The target was a polymerase nucleotidyl transferase domain-containing protein from an unclassified Syntrophus, or possibly one domain of it. Its site comprised two largely helical stretches, where a hydrophobic patch lay among many charged side chains.

Target sequence: MKDLATSKDISSRDRDILIKLKEIVRVIIPTATVLLYGSVARGTQDEESDYDVLILTDAPLSTKEEDAVTDAVYDLELEQGIVVSTLFYTKNFWAAPLAQVLPFHQRVREDGVVI

The binder was an antibody Fv, starting from: VH: QVQLQESGAELVRPGASVKLSCKASGYTLSTLLQNWVKQRPGQGLEWIGNIIPPLGRINYNQKFKDKATLTVDKSSNTAYIQLSSPTSEDSAVYYCTRLRLFYIYWGQGTTLTVSA VL: DIQLTQSPALMSASPGEKVTMTCSASSSVDRLYWYQQKPRSSPKPWIYLASFLDSGVPARFSGSGSGTSYSLTISSMEAEDAATYYCQQQDKPPYTFGGGTKLELK

A model of the two together, with the target as the first chain:
């Protein structure tokens, strides 16, 4: 898993977008870890590719918290003309052995970018 | 463009509770944060606290926890700060700020003067 | 509380000079903002997230840094840049401000 600051596969435009996305999420959930995965993280995206984002939190989010993040992310989507797909998991679940054997978890560990 | 209109200047006697307002207009999307900031003459800026309007969550600077009460009226898109038992140390300009997307908007400030 | 120490507290620059001022945090921060304030005016957002210029900020301004050390740079001083500049961290409550750097035109 790579750090955004040192990733060479991500354009300066995408880097700026991802930094802003992290800020928007962390305003609502200050301790959140925000990970990019999928084609943008691998550098294989096309013009219509989503920004696939995994948000790891200390505690399960309430419906209000998820909605607040989703609404703020939607504002960013409108401003930037992009599509962002968000997934939420707790840090405890993500670290658990059951989660670590899932193919999705392995893909994020291999290709993911910590924003 | 977001505009923040703060209430007018106030002159109060010590101990007379005061409530300042900040009405937002000119936006069609949700606002993430509502803050209040204090600036005494010739001094720097102090963060008082904030409300996260979608959550109704309020965070206070411990220094102001017994002094300030922050509220929001969503129907009027107005934020309030109430100062209890004002003293001369509460004489300052009070700013409201709002974060929308990447932009931070500041009100014009409300001067509060607490008479001796 | 995270203390932000701005240096210098007061500085002067002639038109065309490069200006650099600093903001040092007592512990590591990620979310750092800069504000410009002129007399009798509210502070204006200037730089957010350490390095992004707010709308309408001249390109001669830049911000940099990470962790505990941040700076604001003016590549070539203009008369209109004379102001007080404040930094603020928004990582951990209370979201403290630095004491300010007053920049005067020489």
């Amino acid at each position: 898993m790579k750090d955004l600051a040192t990733s060479k596969d991500i354009s300066s435009r995408d880097r700026d977008i991802l930094i802003k996305l992290k800020e928007i999420v962390r305003v609502i959930i200050p301790t959140a870890t925000v990970l990019l995965y999928g084609s943008v993280a691998r550098g294989t995206q096309d013009e219509e590719s989503d920004y696939d984002v995994l948000i790891l939190t200390d505690a399960p989010l309430s419906t209000k918290e998820e909605d607040a993040v989703t609404d703020a992310v939607y504002d960013l989507e409108l401003e930037q003309g992009i599509v962002v797909s968000t997934l939420f998991y707790t840090k405890n679940f993500w670290a658990a052995p059951l989660a670590q054997v899932l193919p999705f978890h392995q893909r994020v560990r291999e290709d993911g970018v910590v924003i | 463009q977001v505009q923040l209109q703060e209430s007018g200047a106030e002159l109060v006697r010590p101990g007379a509770s005061v409530k300042l307002s900040c009405k937002a207009s000119g936006y069609t999307l949700s606002t993430l944060l509502q803050n209040w900031v204090k600036q005494r003459p010739g001094q720097g800026l102090e963060w008082i606290g904030n409300i996260i309007p979608p959550l109704g969550r309020i965070n206070y600077n411990q220094k102001f926890k017994d002094k300030a009460t922050l509220t929001v009226d969503k129907s009027s898109n107005t934020a309030y700060i109430q100062l209890s038992s004002p003293t001369s140390e509460d004489s300052a300009v009070y700013y409201c700020t709002r974060l929308r997307l990447f932009y931070i908007y500041w009100g014009q400030g409300t001067t509060l003067t607490v008479s001796a | 509380d995270i203390q932000l120490t701005q240096s210098p507290a007061l500085m002067s620059a002639s038109p065309g000079e490069k200006v650099t001022m600093t903001c040092s945090a007592s512990s590591s921060v990620d979310r750092l903002y800069w504000y410009q304030q002129k007399p009798r005016s509210s502070p204006k957002p200037w730089i957010y997230l350490a390095s992004f210029l707010d709308s309408g900020v001249p390109a001669r301004f830049s911000g940099s840094g990470s962790g505990t050390s941040y700076s604001l740079t003016i590549s070539s001083m203009e008369a209109e840049d004379a102001a007080t500049y404040y930094c603020q961290q928004q990582d951990k409550p209370p979201y403290t401000f630095g004491g300010g750097t007053k920049l005067e035109l020489k």

Numbering runs sequentially along each chain. H: and L: mark the binder's heavy and light chains, and target residues have no prefix. All structures and binding changes here were predicted by computation, and none was checked by experiment.

The hydrophobic patch included I24, V27, I28, A72 and L76. The heavy chain covered it and reached out to K64, E65 and E79, while the light chain met the helix face from D16 to R26. Each trial mutated the best design so far, called the reference, and was compared with it.

## Trial 1: L:R31D/L:Y48P

L:R31, in CDR-L1, formed a salt bridge with E23, and framework residue L:Y48 grazed K20. For the double mutant, predicted binding deteriorated, and no reliable pose emerged. Aspartate might have repelled E23, or proline might have distorted the backbone before CDR-L2. The reference stayed.

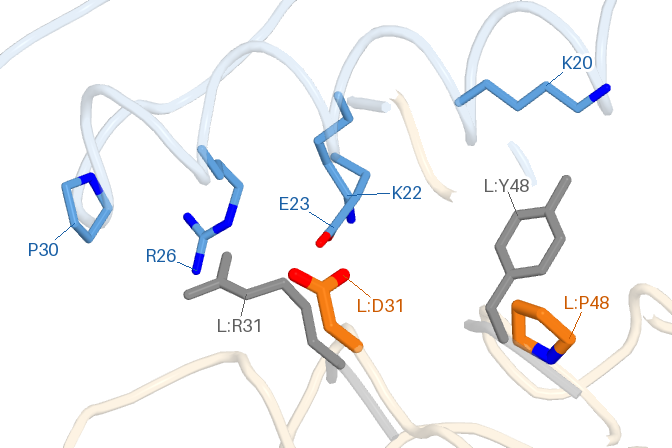
L:R31D/L:Y48P near K20, E23 and R26, with old side chains gray, new ones orange and target residues blue. The close-ups each come from a single predicted structure, whose polar contacts are dashed; a bond that most other predictions lack is treated as absent in the text.

## Trial 2: H:S30N/H:F102Y

H:S30, in CDR-H1, brushed D71 and D75, while H:F102, in CDR-H3, packed against K20 and E79. With both mutations, the binder was predicted to be a tighter partner, and it became the reference.

H:N30 only skimmed D75, but H:Y102 kept the K20 contact and hydrogen-bonded to E79 and Q80. The added hydroxyl plausibly suited this polar edge, although neither mutation was tried alone.

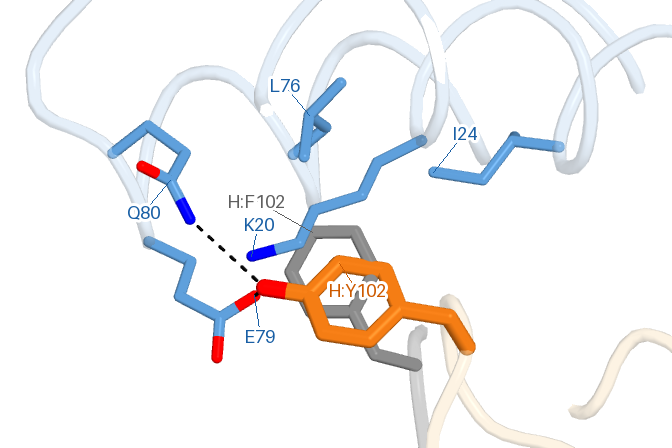
H:F102Y beside K20, E79 and Q80.

## Trial 3: H:P54E/H:R57N

In CDR-H2, H:P54 lightly touched K64 and A68, while H:R57 bonded to the I28 backbone and formed a salt bridge with E65. Together the mutations improved the computed affinity and were carried forward.

H:E54 packed against A68 but lay near the like-charged D71. H:N57 made no lasting contact, and H:L32 lost A72. These contacts did not explain the gain.

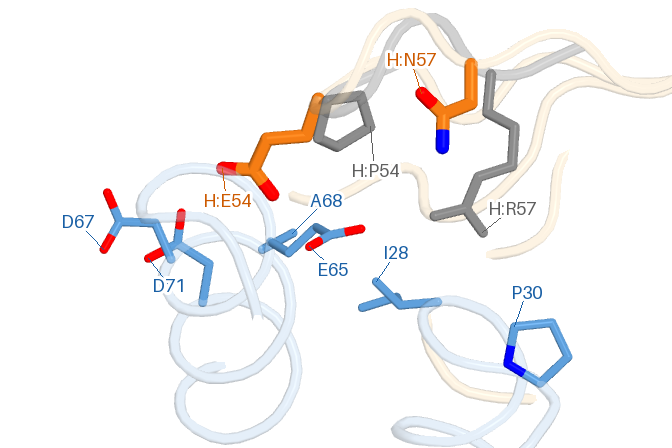
H:P54E/H:R57N near I28, E65, A68 and D71.

## Trial 4: H:Y102T/L:L49A

H:Y102 engaged K20, E79 and Q80, and L:L49, in CDR-L2, rested against E23. For this variant, modelled binding deteriorated sharply, so it was dropped.

The smaller residues still touched K20 and E23 respectively, but both hydrogen bonds vanished and L:F52 lost K20. Threonine's hydroxyl probably could not reach as far as tyrosine's, and the alanine may have added to the loss.

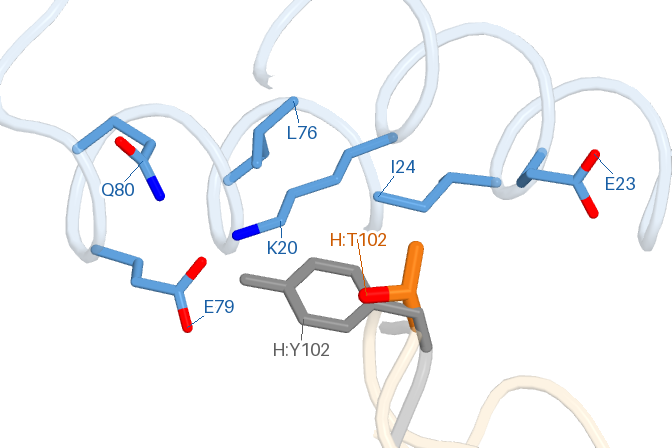
H:Y102T beside K20, E79 and Q80.

## Trial 5: H:L55W/H:Y102F

H:L55, in CDR-H2, lay against K64 and E65, and H:Y102 hydrogen-bonded to E79 and Q80. The mutant was predicted to be a far looser partner and was set aside.

Its pose was too uncertain to read. Phenylalanine lacked the bonding hydroxyl, but the starting design had accommodated it, which cast some suspicion on the bulky tryptophan.

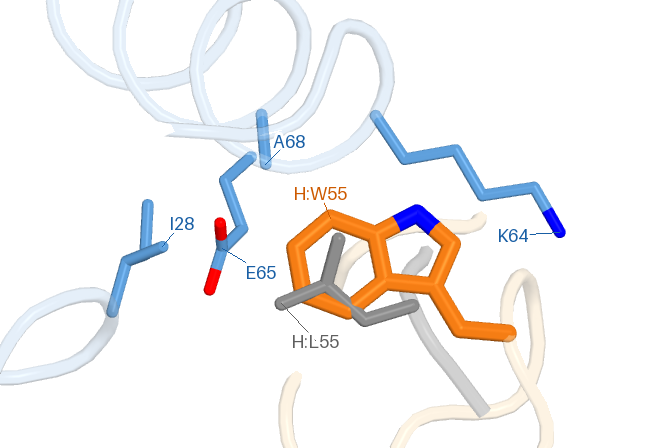
H:L55W near I28, K64, E65 and A68.

## Trial 6: H:L32F

H:L32, in CDR-H1, packed against V27 and I28. Phenylalanine there compromised the predicted affinity and was not kept.

The ring found no stable contact. H:T31 gained I28 and A68, and L:L49 gained I19, but H:E54 lost A68 and H:L101 lost E79. A ring that fitted poorly may have shifted the whole interface.

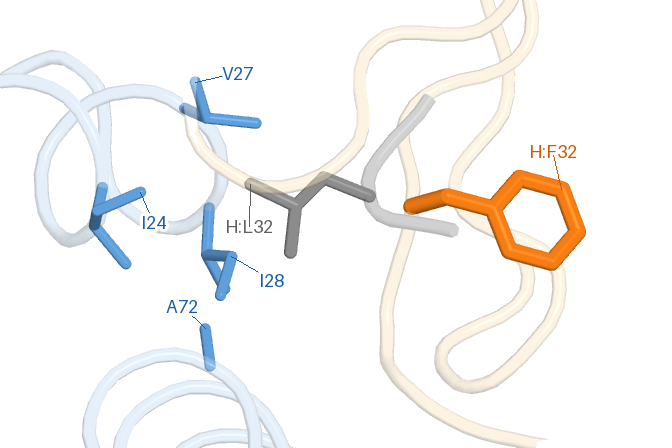
H:L32F near I24, V27, I28 and A72.

## Trial 7: L:L49M

L:L49 leaned on E23. With methionine in its place, computed binding weakened, and the leucine stayed.

L:M49 still touched E23, and L:D91 even gained a salt bridge with R26, so the contacts left the loss unexplained. The more flexible side chain may have cost more to hold still.

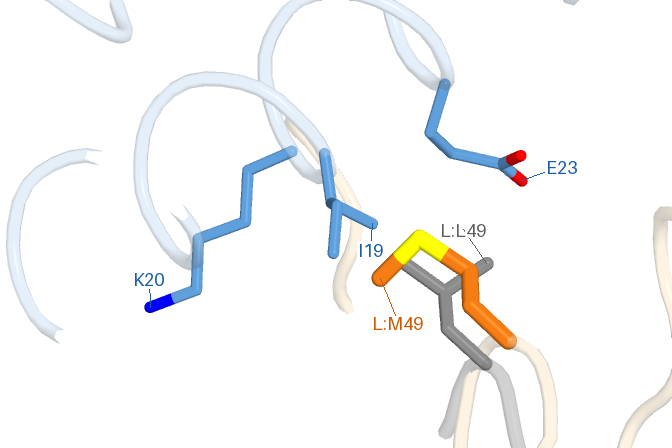
L:L49M beside I19, K20 and E23.

## Trial 8: H:L55F

H:L55 packed against K64 and E65. Phenylalanine made the binder a much looser partner in the prediction and was rejected.

The ring kept both contacts and added I28 and A68, yet H:L32 lost V27 and H:E54 moved off A68 and D71. Its bulk probably displaced its neighbours: one residue touching more of the target need not mean a better fit.

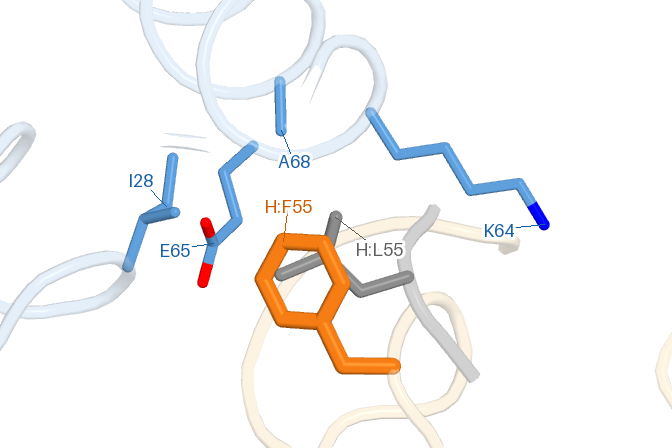
H:L55F among I28, K64, E65 and A68.

## Trial 9: H:L55V

Valine replaced the same leucine, which spanned K64 and E65. The modelled affinity was compromised, and the reference stood.

H:V55 reached only E65, and H:L32 again lost V27. With a smaller residue also faring worse, this position seemed to need leucine's particular size and shape.

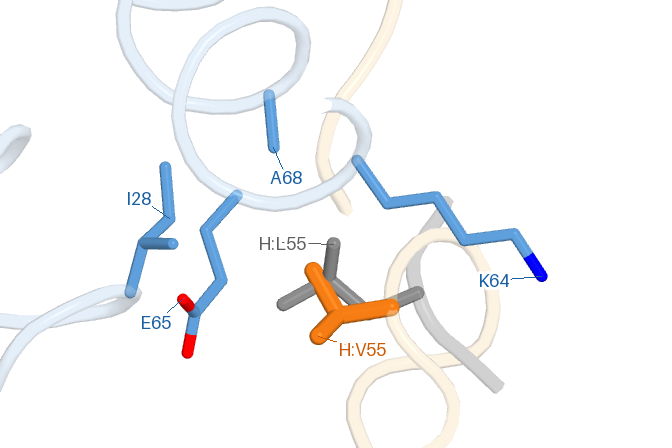
H:L55V near K64 and E65.

## Trial 10: H:L33Y

H:L33, in CDR-H1, sat against V27. For the tyrosine variant, predicted binding declined, and the mutation was discarded.

H:Y33 held on to V27, but H:L32 lost it and H:E54 drew away from A68 and D71. This echoed H:L55F and suggested that a ring crowded this part of the interface too.

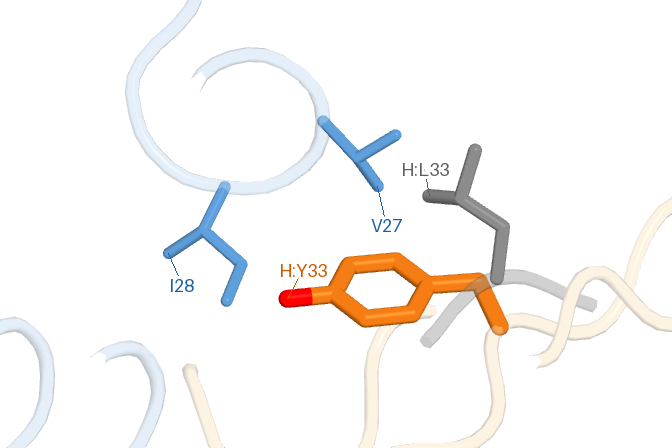
H:L33Y beside V27 and I28.

## Trial 11: H:L55D

This mutation put a carboxylate where leucine had met K64 and E65. The binder was expected to be a much looser partner, with no dependable pose, and leucine was retained.

Aspartate might in principle have paired with K64. More likely it gave up nonpolar packing against the two long side chains while bringing negative charge close to E65.

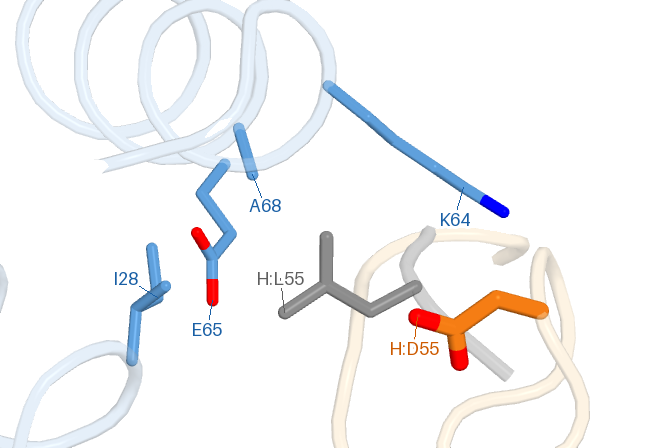
H:L55D near K64, E65 and A68.

## Trial 12: H:L33M/H:L99V

H:L33 and the CDR-H3 residue H:L99 both touched V27. With the two replaced, the computed affinity was roughly conserved, and the reference was left unchanged.

H:M33 kept V27, whereas H:V99 had no steady contact. Unless the effects cancelled, methionine was an adequate substitute at H:33 and the leucine at H:99 had contributed little.

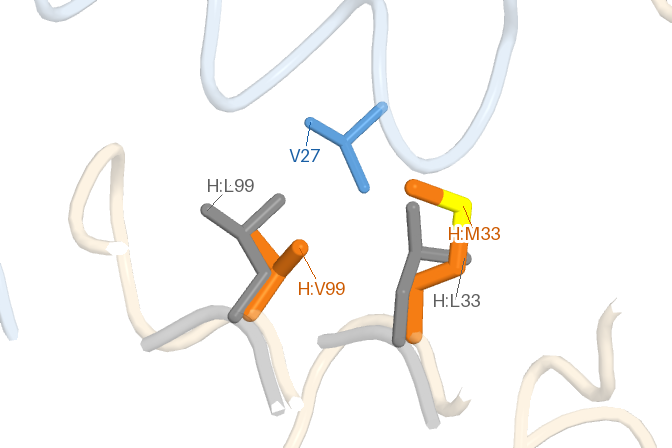
H:L33M/H:L99V around V27.

## Trial 13: H:L101I/L:F52V

H:L101, in CDR-H3, nestled among I24, D75, L76 and E79, while L:F52, in CDR-L2, covered D16, I19 and K20. For this pair, predicted binding fell steeply, and neither mutation was kept.

H:I101 preserved all four contacts, but L:V52 held none. Losing the broad aromatic face was the likelier cause, though isoleucine's different branching could also have mattered.

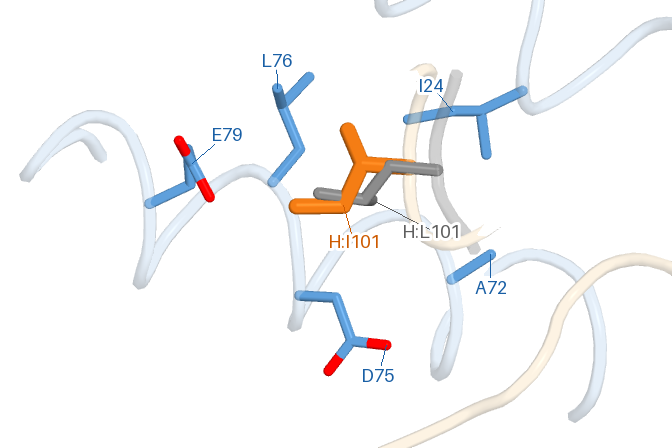
H:L101I among I24, D75, L76 and E79.

## Trial 14: H:L99K

H:L99 touched only V27. Lysine made the binder a tighter partner in the model, and this variant became the reference.

H:K99 packed against V27 and E23 and formed a salt bridge with E23. Lysine probably suited this boundary because its hydrocarbon stem could cover the valine while its charged tip met the acid. Elsewhere, H:T31 gained A68, L:R31 gained R26 and L:L49 gained I19, while H:L32 lost V27, H:E54 lost A68 and H:L101 lost E79.

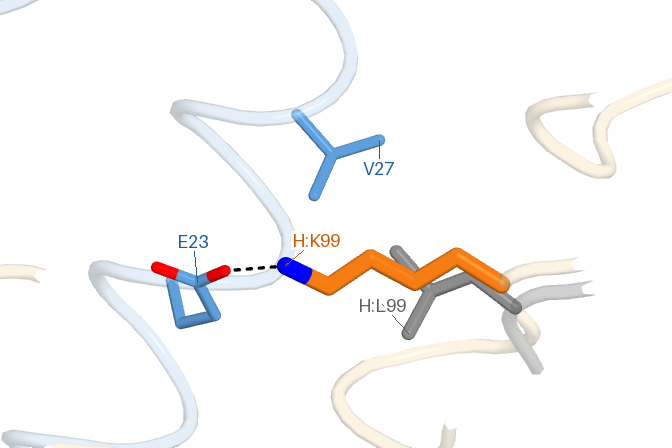
H:L99K beside E23 and V27.

## Trial 15: H:K99N/H:L101I

H:K99 engaged E23 and V27, and H:L101 now packed against I24, A72 and D75. The two mutations severely compromised the predicted affinity and were not adopted.

Short, neutral H:N99 made no lasting contact, and H:I101 lost A72, with smaller rearrangements around A68 and E79. The missing salt bridge was a plausible cause, but H:L101I had now appeared in two large losses and could not be cleared.

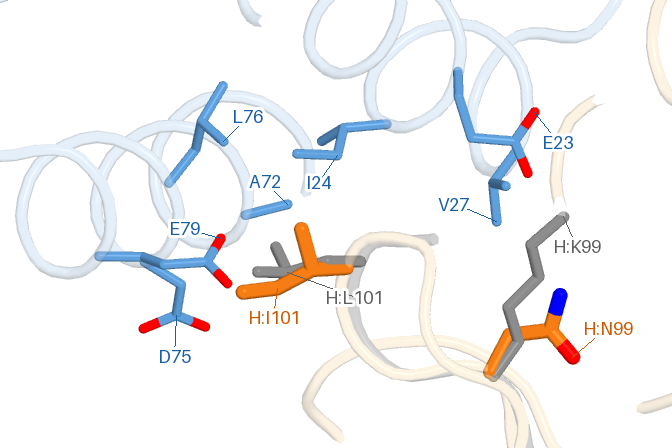
H:K99N/H:L101I near E23, I24, V27, A72 and D75.

## Trial 16: L:F52E

L:F52 lay across D16, I19 and K20. For the glutamate variant, modelled binding deteriorated greatly, so phenylalanine stayed.

L:E52 formed a salt bridge with K20 but sat near the like-charged D16 and no longer covered I19. L:R31 also lost its packing on R26. An exposed ion pair was apparently poor compensation for the ring, in keeping with the earlier loss of contact by valine.

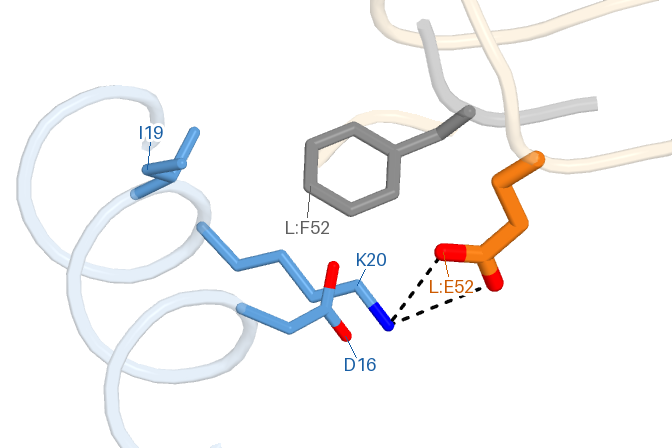
L:F52E beside D16, I19 and K20.

## Trial 17: H:N57R/L:D91N

Neither H:N57 nor L:D91, in CDR-L3, had a steady target contact. With both mutations, the binder was predicted to be a tighter partner, and it became the reference.

H:R57 recovered its original hydrogen bond to the I28 backbone and salt bridge with E65, while L:N91 just grazed R26. The arginine offered the clearer explanation, hinting that trial 3 had gained despite its removal. Neither trial isolated it, however.

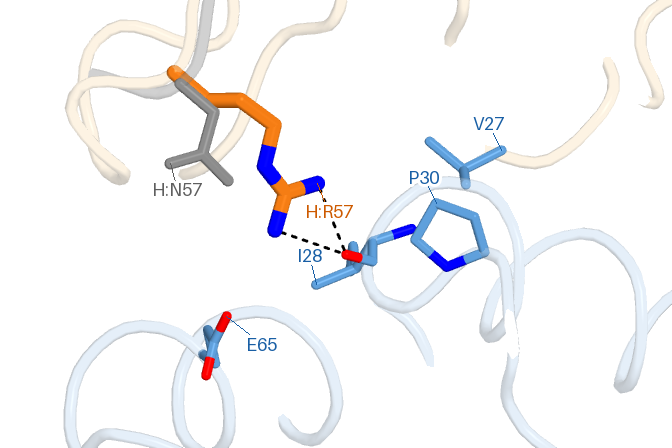
H:N57R near I28 and E65.

## The final design

The last reference was the best overall, with a confidently modelled interface and far better predicted binding than the start. It carried H:S30N/H:P54E/H:L99K/H:F102Y/L:D91N, with H:57 back to arginine.

Final sequence: VH: QVQLQESGAELVRPGASVKLSCKASGYTLNTLLQNWVKQRPGQGLEWIGNIIPELGRINYNQKFKDKATLTVDKSSNTAYIQLSSPTSEDSAVYYCTRKRLYYIYWGQGTTLTVSA VL: DIQLTQSPALMSASPGEKVTMTCSASSSVDRLYWYQQKPRSSPKPWIYLASFLDSGVPARFSGSGSGTSYSLTISSMEAEDAATYYCQQQNKPPYTFGGGTKLELK

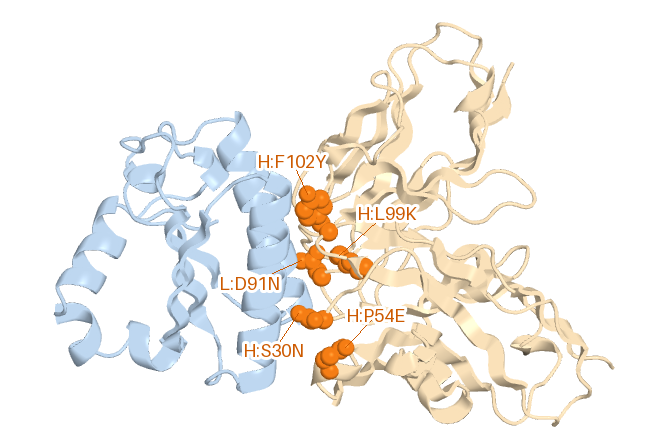
The final complex, with the target pale blue, the binder pale orange and side chains that differ from the start as orange spheres.

## What the target wants

The predictions favored moderately sized aliphatic residues over and beside the hydrophobic patch: leucine at H:33 against V27, at H:101 against I24 and A72, and at H:55 against K64 and E65. H:55 was especially particular, as larger, smaller and acidic replacements all fared worse. On the light chain, they favored leucine at L:49 and phenylalanine at L:52 over I19 and its neighbours.

Around this core, they favored long cationic side chains and hydrogen-bond donors facing the target's acids. H:K99 at E23 had the most direct support, while H:Y102 at E79 and Q80, H:R57 at E65 and L:R31 at E23 were varied only alongside other mutations. The final model also paired L:Y33 with E23, H:N30 with D71, H:R100 with D75 and E79, H:Y103 with E79, and L:D30 with K22 and R26, though their individual contributions were untested.

The predictions argued against aromatic rings at H:32, H:33 and H:55, acids at H:55 and L:52, and side chains too short to reach their partners. An extra contact or salt bridge was no assurance of better predicted binding when it came at the expense of existing packing.